The target is a CopG-like DNA-binding domain protein from Granulicella mallensis. The site lies in the C-terminal half of the sequence shown, along two helical stretches and the loop between them, where acidic and basic side chains flank hydrophobic ones.

Target sequence: MSLQTVTFKVSEESIAMIDEIAASRQVDRSEILSEALATYLADHENLLADLEEADRQIEAGDFVTHEEIVARYEARIRGAKAA

The starting design is a helical minibinder of 94 residues: GPLNFRKYIVALKALRAIVRALFEALDQKERISESKLNKLFKEAKLSKKSQESVTKFVDDIHELAEEMDEDDKRDFKKDIAKALLRRAREFSEQ

The two are predicted to dock like this:
Amino acid sequence: MSLQTVTFKVSEESIAMIDEIAASRQVDRSEILSEALATYLADHENLLADLEEADRQIEAGDFVTHEEIVARYEARIRGAKAA
Amino acid sequence: GPLNFRKYIVALKALRAIVRALFEALDQKERISESKLNKLFKEAKLSKKSQESVTKFVDDIHELAEEMDEDDKRDFKKDIAKALLRRAREFSEQ
Repeated sequence: MSLQTVTFKVSEESIAMIDEIAASRQVDRSEILSEALATYLADHENLLADLEEADRQIEAGDFVTHEEIVARYEARIRGAKAA
Repeated sequence: GPLNFRKYIVALKALRAIVRALFEALDQKERISESKLNKLFKEAKLSKKSQESVTKFVDDIHELAEEMDEDDKRDFKKDIAKALLRRAREFSEQ
């Protein structure tokens, strides 16, 4: 594992809020920032995955309409009663 | 015009939440509460037309589930997901 140091500026208001959270959880500032970064990156990956799945569904035509569901399952209900 | 990707992603996430809520309700043999459905609509900022369309769909799903054999519910859930998730693009264009 190779860790990198990143330096950036943070507003006084933001760092005060981060420090309050860190104190309440009894962790240091860097743990709060690392968790925030991990959350952002996970959300970004989920967004990309959602887009890719939706594109695959549209391209494949792999969908069912509202009307098709109703027709399909009403037919199954009728068939089960006739059996 | 070009697809509004931000609206598309919001719609998709909301539809996934509705699918999950439907599956939970079907497993418990219950209906989704109106309060829960309205909260999901608000988070997605769906148009009134889109909300009415999804509400009708949800109502039809619950009516079918009440008469359906348990053996059909697995296929039913798969079709529910296909029907709702495909609509994210339609809702993003509103």

All structures and binding changes described here come from computational prediction, and none has been measured in the laboratory. At the outset, binder helix 1 meets target L47, D50 and L51, while helices 3 and 4 cover the target from F63 to I77. Each trial mutates the reference, meaning the best design so far, and is judged against it.

## Trial 1: positions 23 and 75

The mutations F to R at position 23 and D to E at position 75 are together classed as affinity-enhancing in the prediction. Binder F23 has no steady contact, whereas R23 packs against target L47 and forms a salt bridge with D50. Arginine suits such a spot, having a hydrocarbon stem and a charged tip. Binder E75 keeps the salt bridge to target R76 but loses a backbone hydrogen bond to Y73. Elsewhere, binder R16 and L85 settle against target L51, and binder D27 approaches the like-charged target D43. Neither mutation can be credited alone, and both enter the reference.

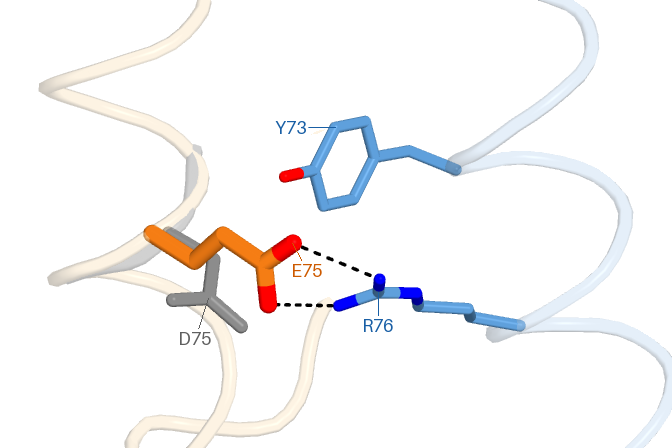
D to E at position 75 near target Y73 and R76, with the old binder laid onto the new pose; in close-ups the old side chain is gray, the new one orange and target residues blue. Only one of the repeated predictions is pictured each time, with dashes for its possible hydrogen bonds; the text counts only contacts that most of the models share.

## Trial 2: positions 16 and 61

With R to Q at position 16 and I to H at position 61, the binder is predicted to hold the target far less firmly. In the reference, R16 lies against target L51 and pairs with D55, while binder I61 only grazes target I69. The variant cannot be placed reliably, so its contacts are unknown. Glutamine lacks the charge for a salt bridge, and a polar histidine might disturb the binder's own packing; either could be responsible. The pair is dropped.

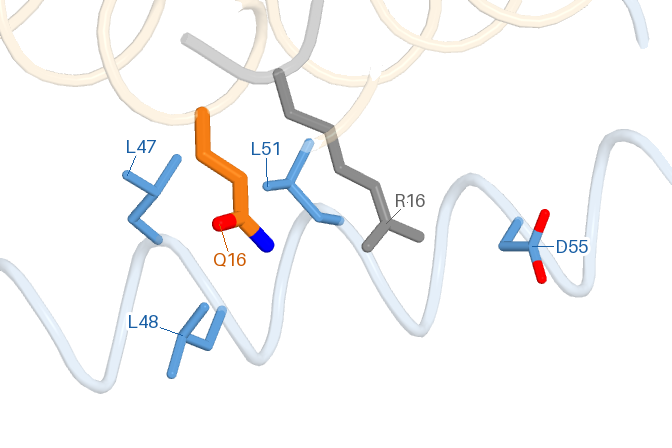
R to Q at position 16, with target L47, L48, L51 and D55.

## Trial 3: position 23

Introducing R to H at position 23 decreases the predicted affinity. Histidine is shorter and mostly uncharged, and it keeps neither the packing on target L47 nor the salt bridge to D50. Binder R16 also leaves target L51, and binder K82 leaves target F63. This single change suggests that the reach and charge of R23 matter, and the arginine stays.

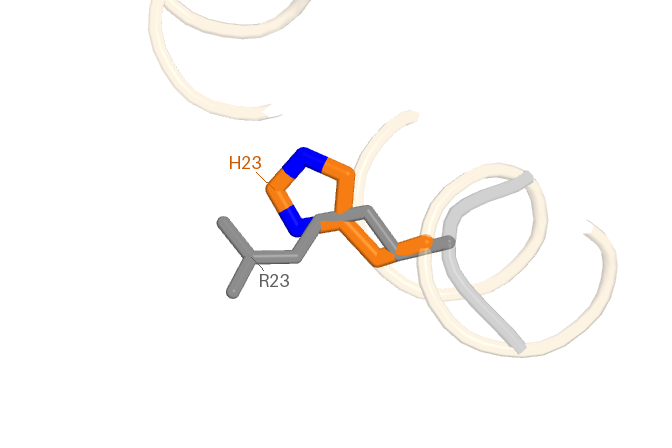
R to H at position 23, with the old binder laid onto the new pose and no target residue near enough to draw.

## Trial 4: position 20

R to L at position 20 leaves the modelled hold on the target looser than in the reference. Leucine preserves the packing against target L47 but cannot supply the arginine's hydrogen bond to Y40, and binder K82 loses touch with target F63. Hydrophobic contact alone seems insufficient here, so R20 is retained.

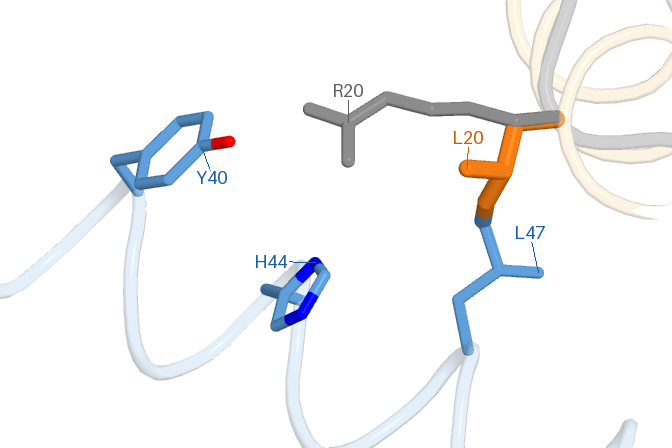
R to L at position 20, with target Y40, H44 and L47.

## Trial 5: positions 23 and 78

Combining R to T at position 23 with K to L at position 78 is predicted to be a setback. Binder R23 and K78 both meet target D50 in the reference, and neither replacement makes steady contact. The pose shifts: binder R16 leaves target L51 and swaps D55 for D50, binder V19 loses L51, and binder Y8 and L12 move onto L51 and D50 respectively. Removing positive charge around D50 plausibly unseats helix 1, though the two effects cannot be separated. Neither mutation is kept.

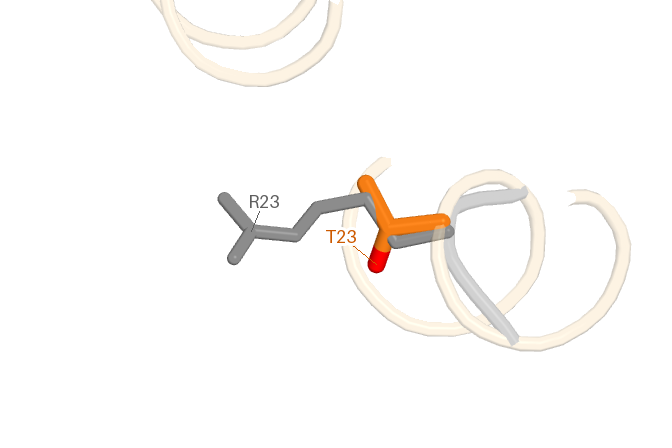
R to T at position 23, with the old binder laid onto the new pose and no target residue within drawing range.

## Trial 6: position 12

The variant with L to K at position 12 has increased predicted affinity relative to the reference. The leucine has no lasting contact, but the lysine forms a salt bridge with target D55, already the partner of binder R16. Extra positive charge beside this acidic patch is the likely benefit, and K12 joins the reference.

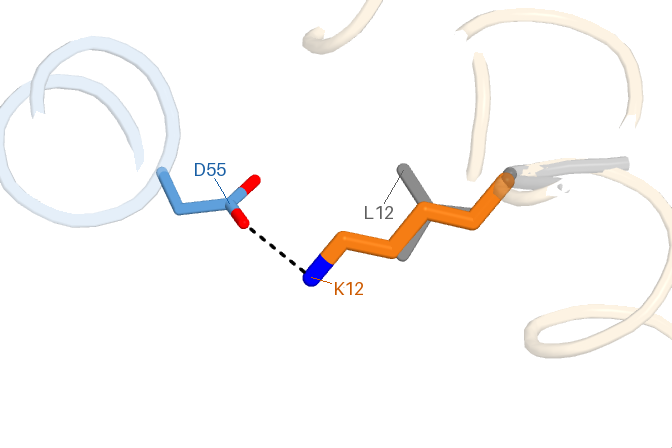
L to K at position 12, with target D55.

## Trial 7: position 86

R to S at position 86 is computed to be affinity-enhancing. The arginine rests on target I58 and F63. Serine gives up I58, keeps F63 and hydrogen-bonds to the backbone of target V64, so a small polar group may fit this loop better than a long charged one. Binder R23 also gains packing on target D50, while binder F57 and K82 lose target I69 and A54 respectively. S86 is carried forward.

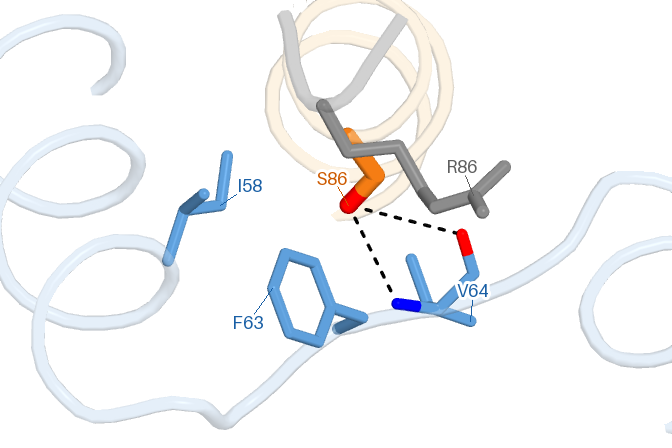
R to S at position 86, with target I58, F63 and V64.

## Trial 8: position 81

With A to T at position 81, the binder is expected to hold the target about as firmly. Alanine just brushes target D50, L51 and A54, and the larger threonine packs on D50 and L51. However, binder V19 loses target L51, and the backbone hydrogen bond from binder E75 to target Y73, present again in the reference, disappears. Gains and losses appear to cancel, and A81 remains.

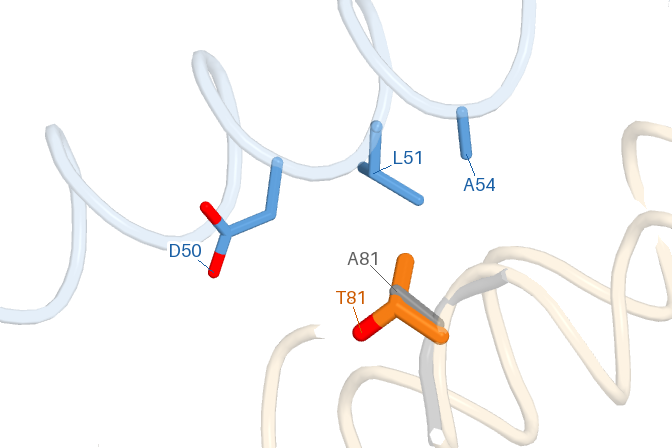
A to T at position 81, with target D50, L51 and A54.

## Trial 9: positions 27 and 80

Introducing D to F at position 27 and I to L at position 80 lowers the computed affinity. Phenylalanine removes the like-charge pairing with target D43 and packs on T39, while position 80 loses its faint contact with target I69. Binder R23 stops packing on target D50, and the salt bridge between binder D72 and target R76 breaks. Any relief from repulsion seems outweighed, but the cost cannot be assigned to either mutation. Both are discarded.

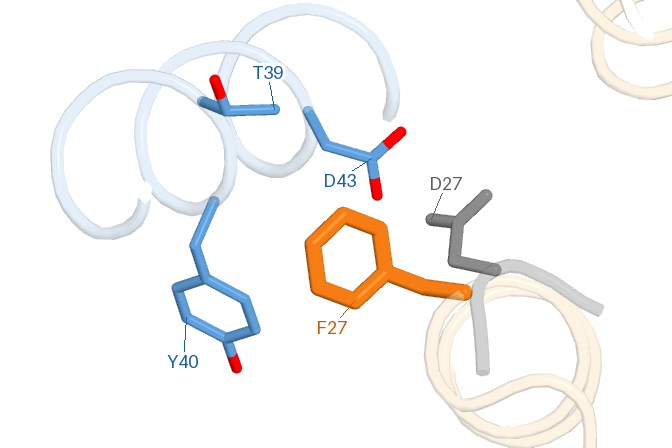
D to F at position 27, with target T39, Y40 and D43.

## Trial 10: position 19

V to T at position 19 leaves the predicted hold much as it was. Threonine has nearly the shape of valine and lies against target L51 in the same way, suggesting that this contact tolerates a hydroxyl group. The reference keeps V19.

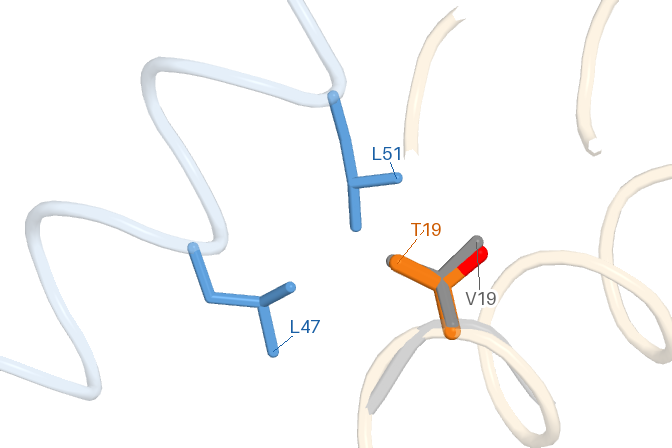
V to T at position 19, with target L47 and L51.

## Trial 11: position 69

D to E at position 69 is likely a wash, according to the prediction. The longer side chain turns a glancing contact between this binder loop and target A80 into packing, and binder A83 gains target I69, but binder E75 loses its backbone hydrogen bond to target Y73. An alanine offers the acid no charged partner, which may explain the lack of benefit. The mutation is not adopted.

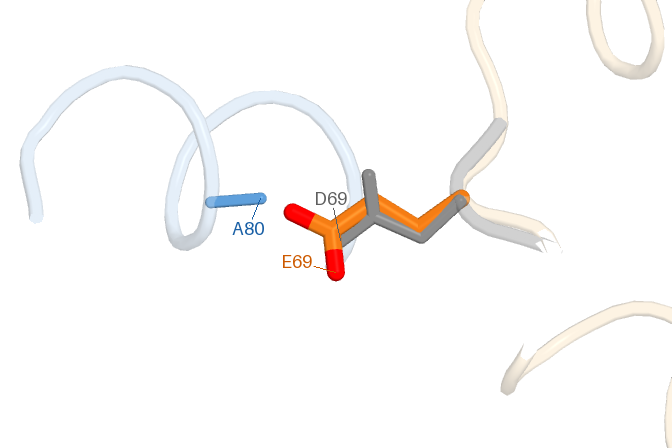
D to E at position 69, with target A80.

## Trial 12: position 76

The variant with F to N at position 76 roughly matches the reference in modelled affinity. Both residues pack on target Y73 and make a backbone hydrogen bond with it. That bond needs no particular binder side chain, and the aromatic ring appears dispensable for the contact. F76 stays in place.

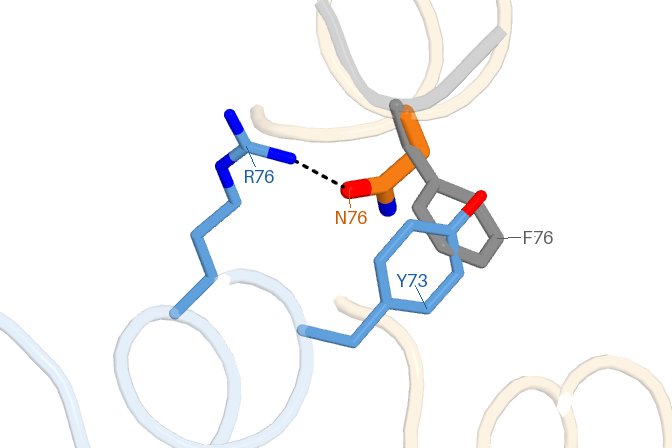
F to N at position 76, with target Y73 and R76.

## Trial 13: positions 34 and 49

E to K at position 34 together with K to E at position 49 is classed as affinity-neutral in the prediction. Neither position, in binder helices 2 and 3, has steady contact with the target before or after, and the reversals preserve the net charge. The reference is unchanged.

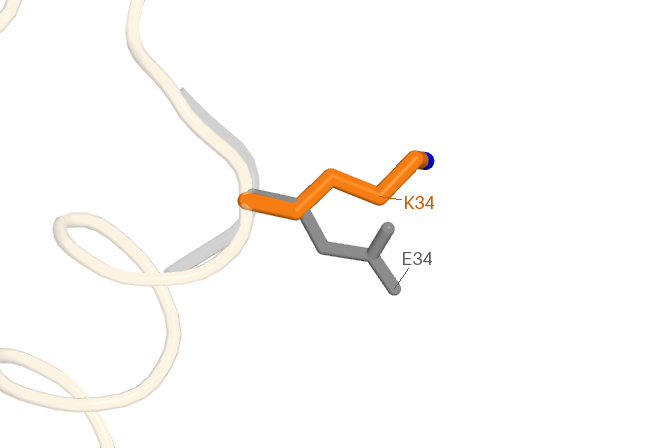
E to K at position 34, with no target residue close enough to show.

## Trial 14: position 56

With K to A at position 56, the binder holds the target about as firmly in the model. Lysine packs on target H66, which alanine scarcely reaches. The contact seems to contribute little, perhaps because binder F57 and D60 also engage that histidine. K56 is retained.

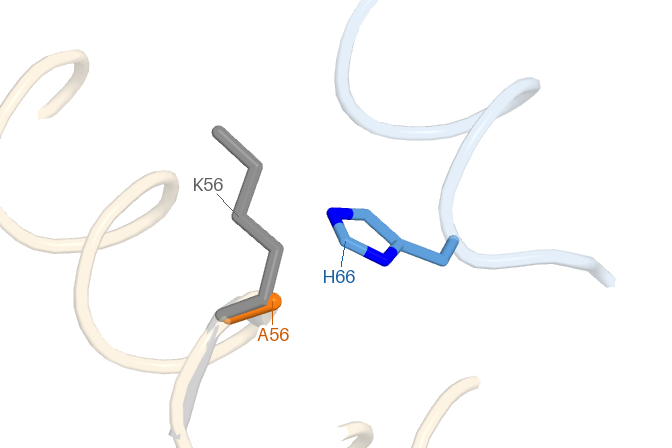
K to A at position 56, with target H66.

## Trial 15: position 81

Introducing A to I at position 81 reduces the predicted affinity. Isoleucine packs on target D50, L51 and A54, all of which alanine only grazes. As with threonine, the contact of binder V19 with target L51 and the backbone hydrogen bond of binder E75 to target Y73 are lost; binder R23 also stops packing on target D50. The space seems to tolerate threonine but to be crowded by a bulkier group, so added contact need not help. A81 stays.

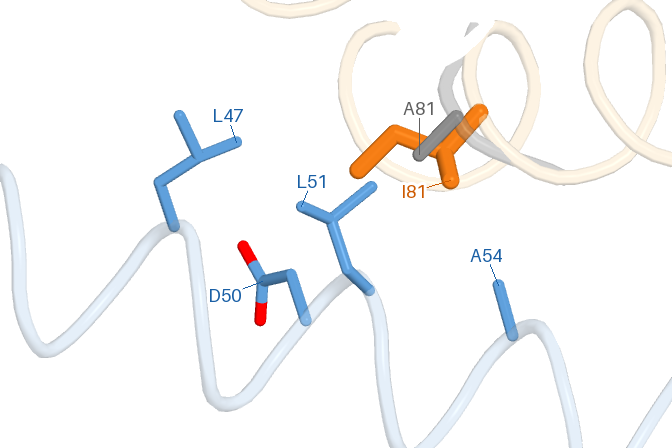
A to I at position 81, with target L47, D50, L51 and A54.

## Trial 16: positions 79 and 83

D to A at position 79 with A to Q at position 83 leaves the computed hold essentially unchanged. Position 79 keeps target I69 but gives up its salt bridge to R72 and its packing and hydrogen bond with Y73. Binder Q83 spreads across target V64, T65, H66 and I69, where alanine hardly reaches V64 and I69, while binder S86 loses its hydrogen bond to target V64. One mutation may offset the other, so D79 is not shown to be expendable. Neither is kept.

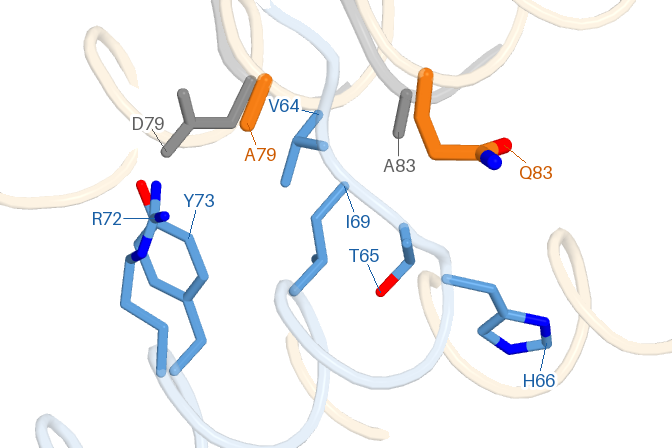
D to A at position 79 and A to Q at position 83, with target V64, T65, H66, I69, R72 and Y73.

## Trial 17: position 12

K to R at position 12 is predicted to make little difference. In the current reference the lysine only skims target D55, whereas arginine forms a salt bridge with it. Since the two perform alike, positive charge nearby may matter more than a fixed pairing. K12 remains.

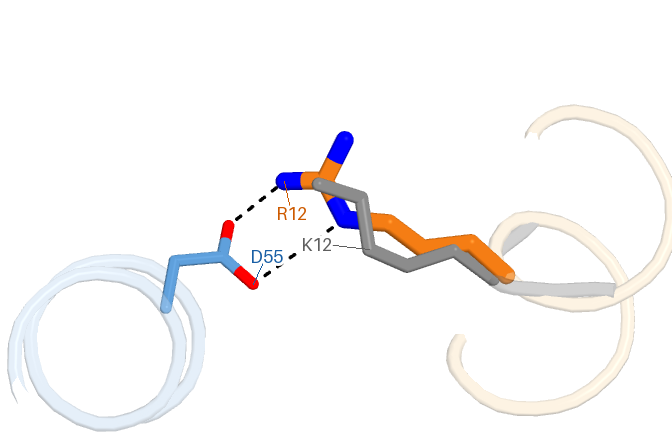
K to R at position 12, with target D55.

## Trial 18: positions 12 and 64

The variant with K to R at position 12 and L to I at position 64 has about the same predicted affinity as the reference. Binder R12 again pairs with target D55, and isoleucine covers target V70, Y73 and E74 just as leucine does. As R12 is neutral alone, this patch appears to accept either aliphatic side chain. Neither mutation is adopted.

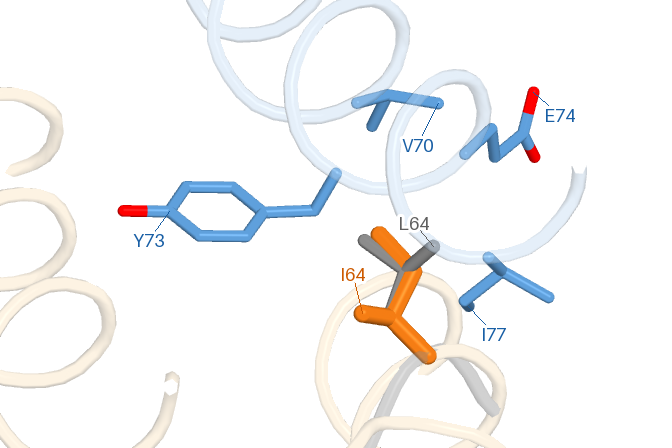
L to I at position 64, with target V70, Y73, E74 and I77.

## Trial 19: positions 16 and 57

R to D at position 16 with F to G at position 57 is computed to be strongly affinity-reducing. Binder D16 still touches target L51, but the salt bridge to D55 is gone and a negative charge now sits in an acidic region. Glycine at 57 removes most of that position's contact with target H66 and may destabilize helix 3; binder K56 loses target H66, and binder D60 loses packing on target V70. Both severe losses involve replacing R16, which implicates it, although it is never mutated alone. The pair is rejected.

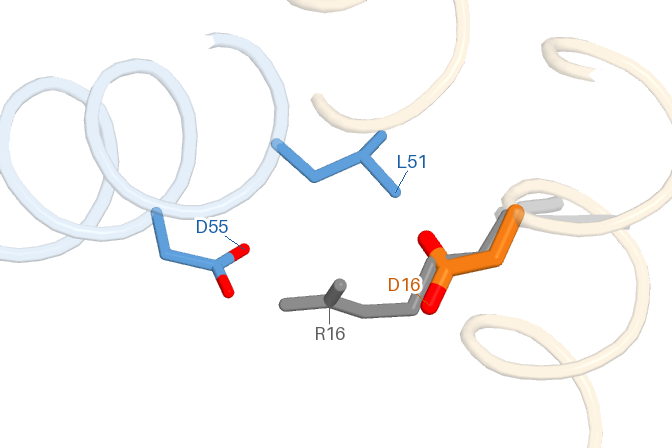
R to D at position 16, with target L51 and D55.

## The final design

The best design overall is the reference from trial 7, carrying L to K at position 12, F to R at position 23, D to E at position 75 and R to S at position 86. Its interface is modelled with confidence, and it is predicted to bind far better than the starting design.

Final sequence: GPLNFRKYIVAKKALRAIVRALREALDQKERISESKLNKLFKEAKLSKKSQESVTKFVDDIHELAEEMDEDDKREFKKDIAKALLSRAREFSEQ

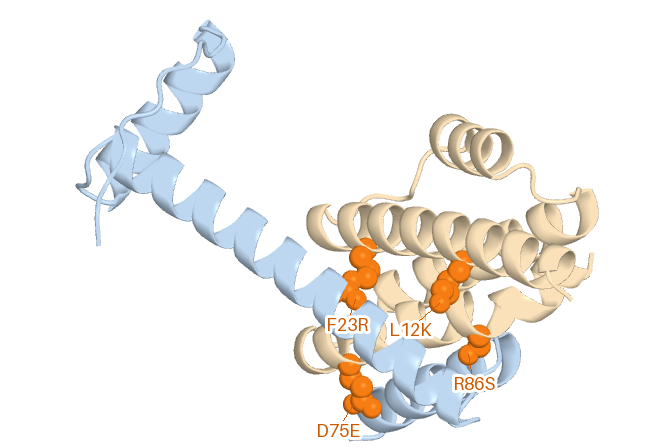
The final complex, with the target pale blue, the binder pale orange and side chains that differ from the start as orange spheres.

The predictions favor long, positively charged side chains along binder helix 1, facing target L47, D50, L51 and D55. They support arginine at 20 and 23, probably also at 16, and lysine or arginine at 12. On helix 4 they favor a small residue at 81 and serine at 86, against the backbone of the target loop.

The rest of the modelled interface rests on binder F57 and D60 at target H66, leucine or isoleucine at 64 against target V70 and Y73, and binder D72, E75 and D79 opposite target R72 and R76. Binder K78 meets target D50, and binder K82 pairs with target D62. These roles are less directly tested, while binder positions 19, 56, 69 and 76 tolerate the substitutions tried. The predictions argue against removing positive charge from the contacting face of helix 1, placing an acid near target D55, or filling position 81 with a bulky side chain.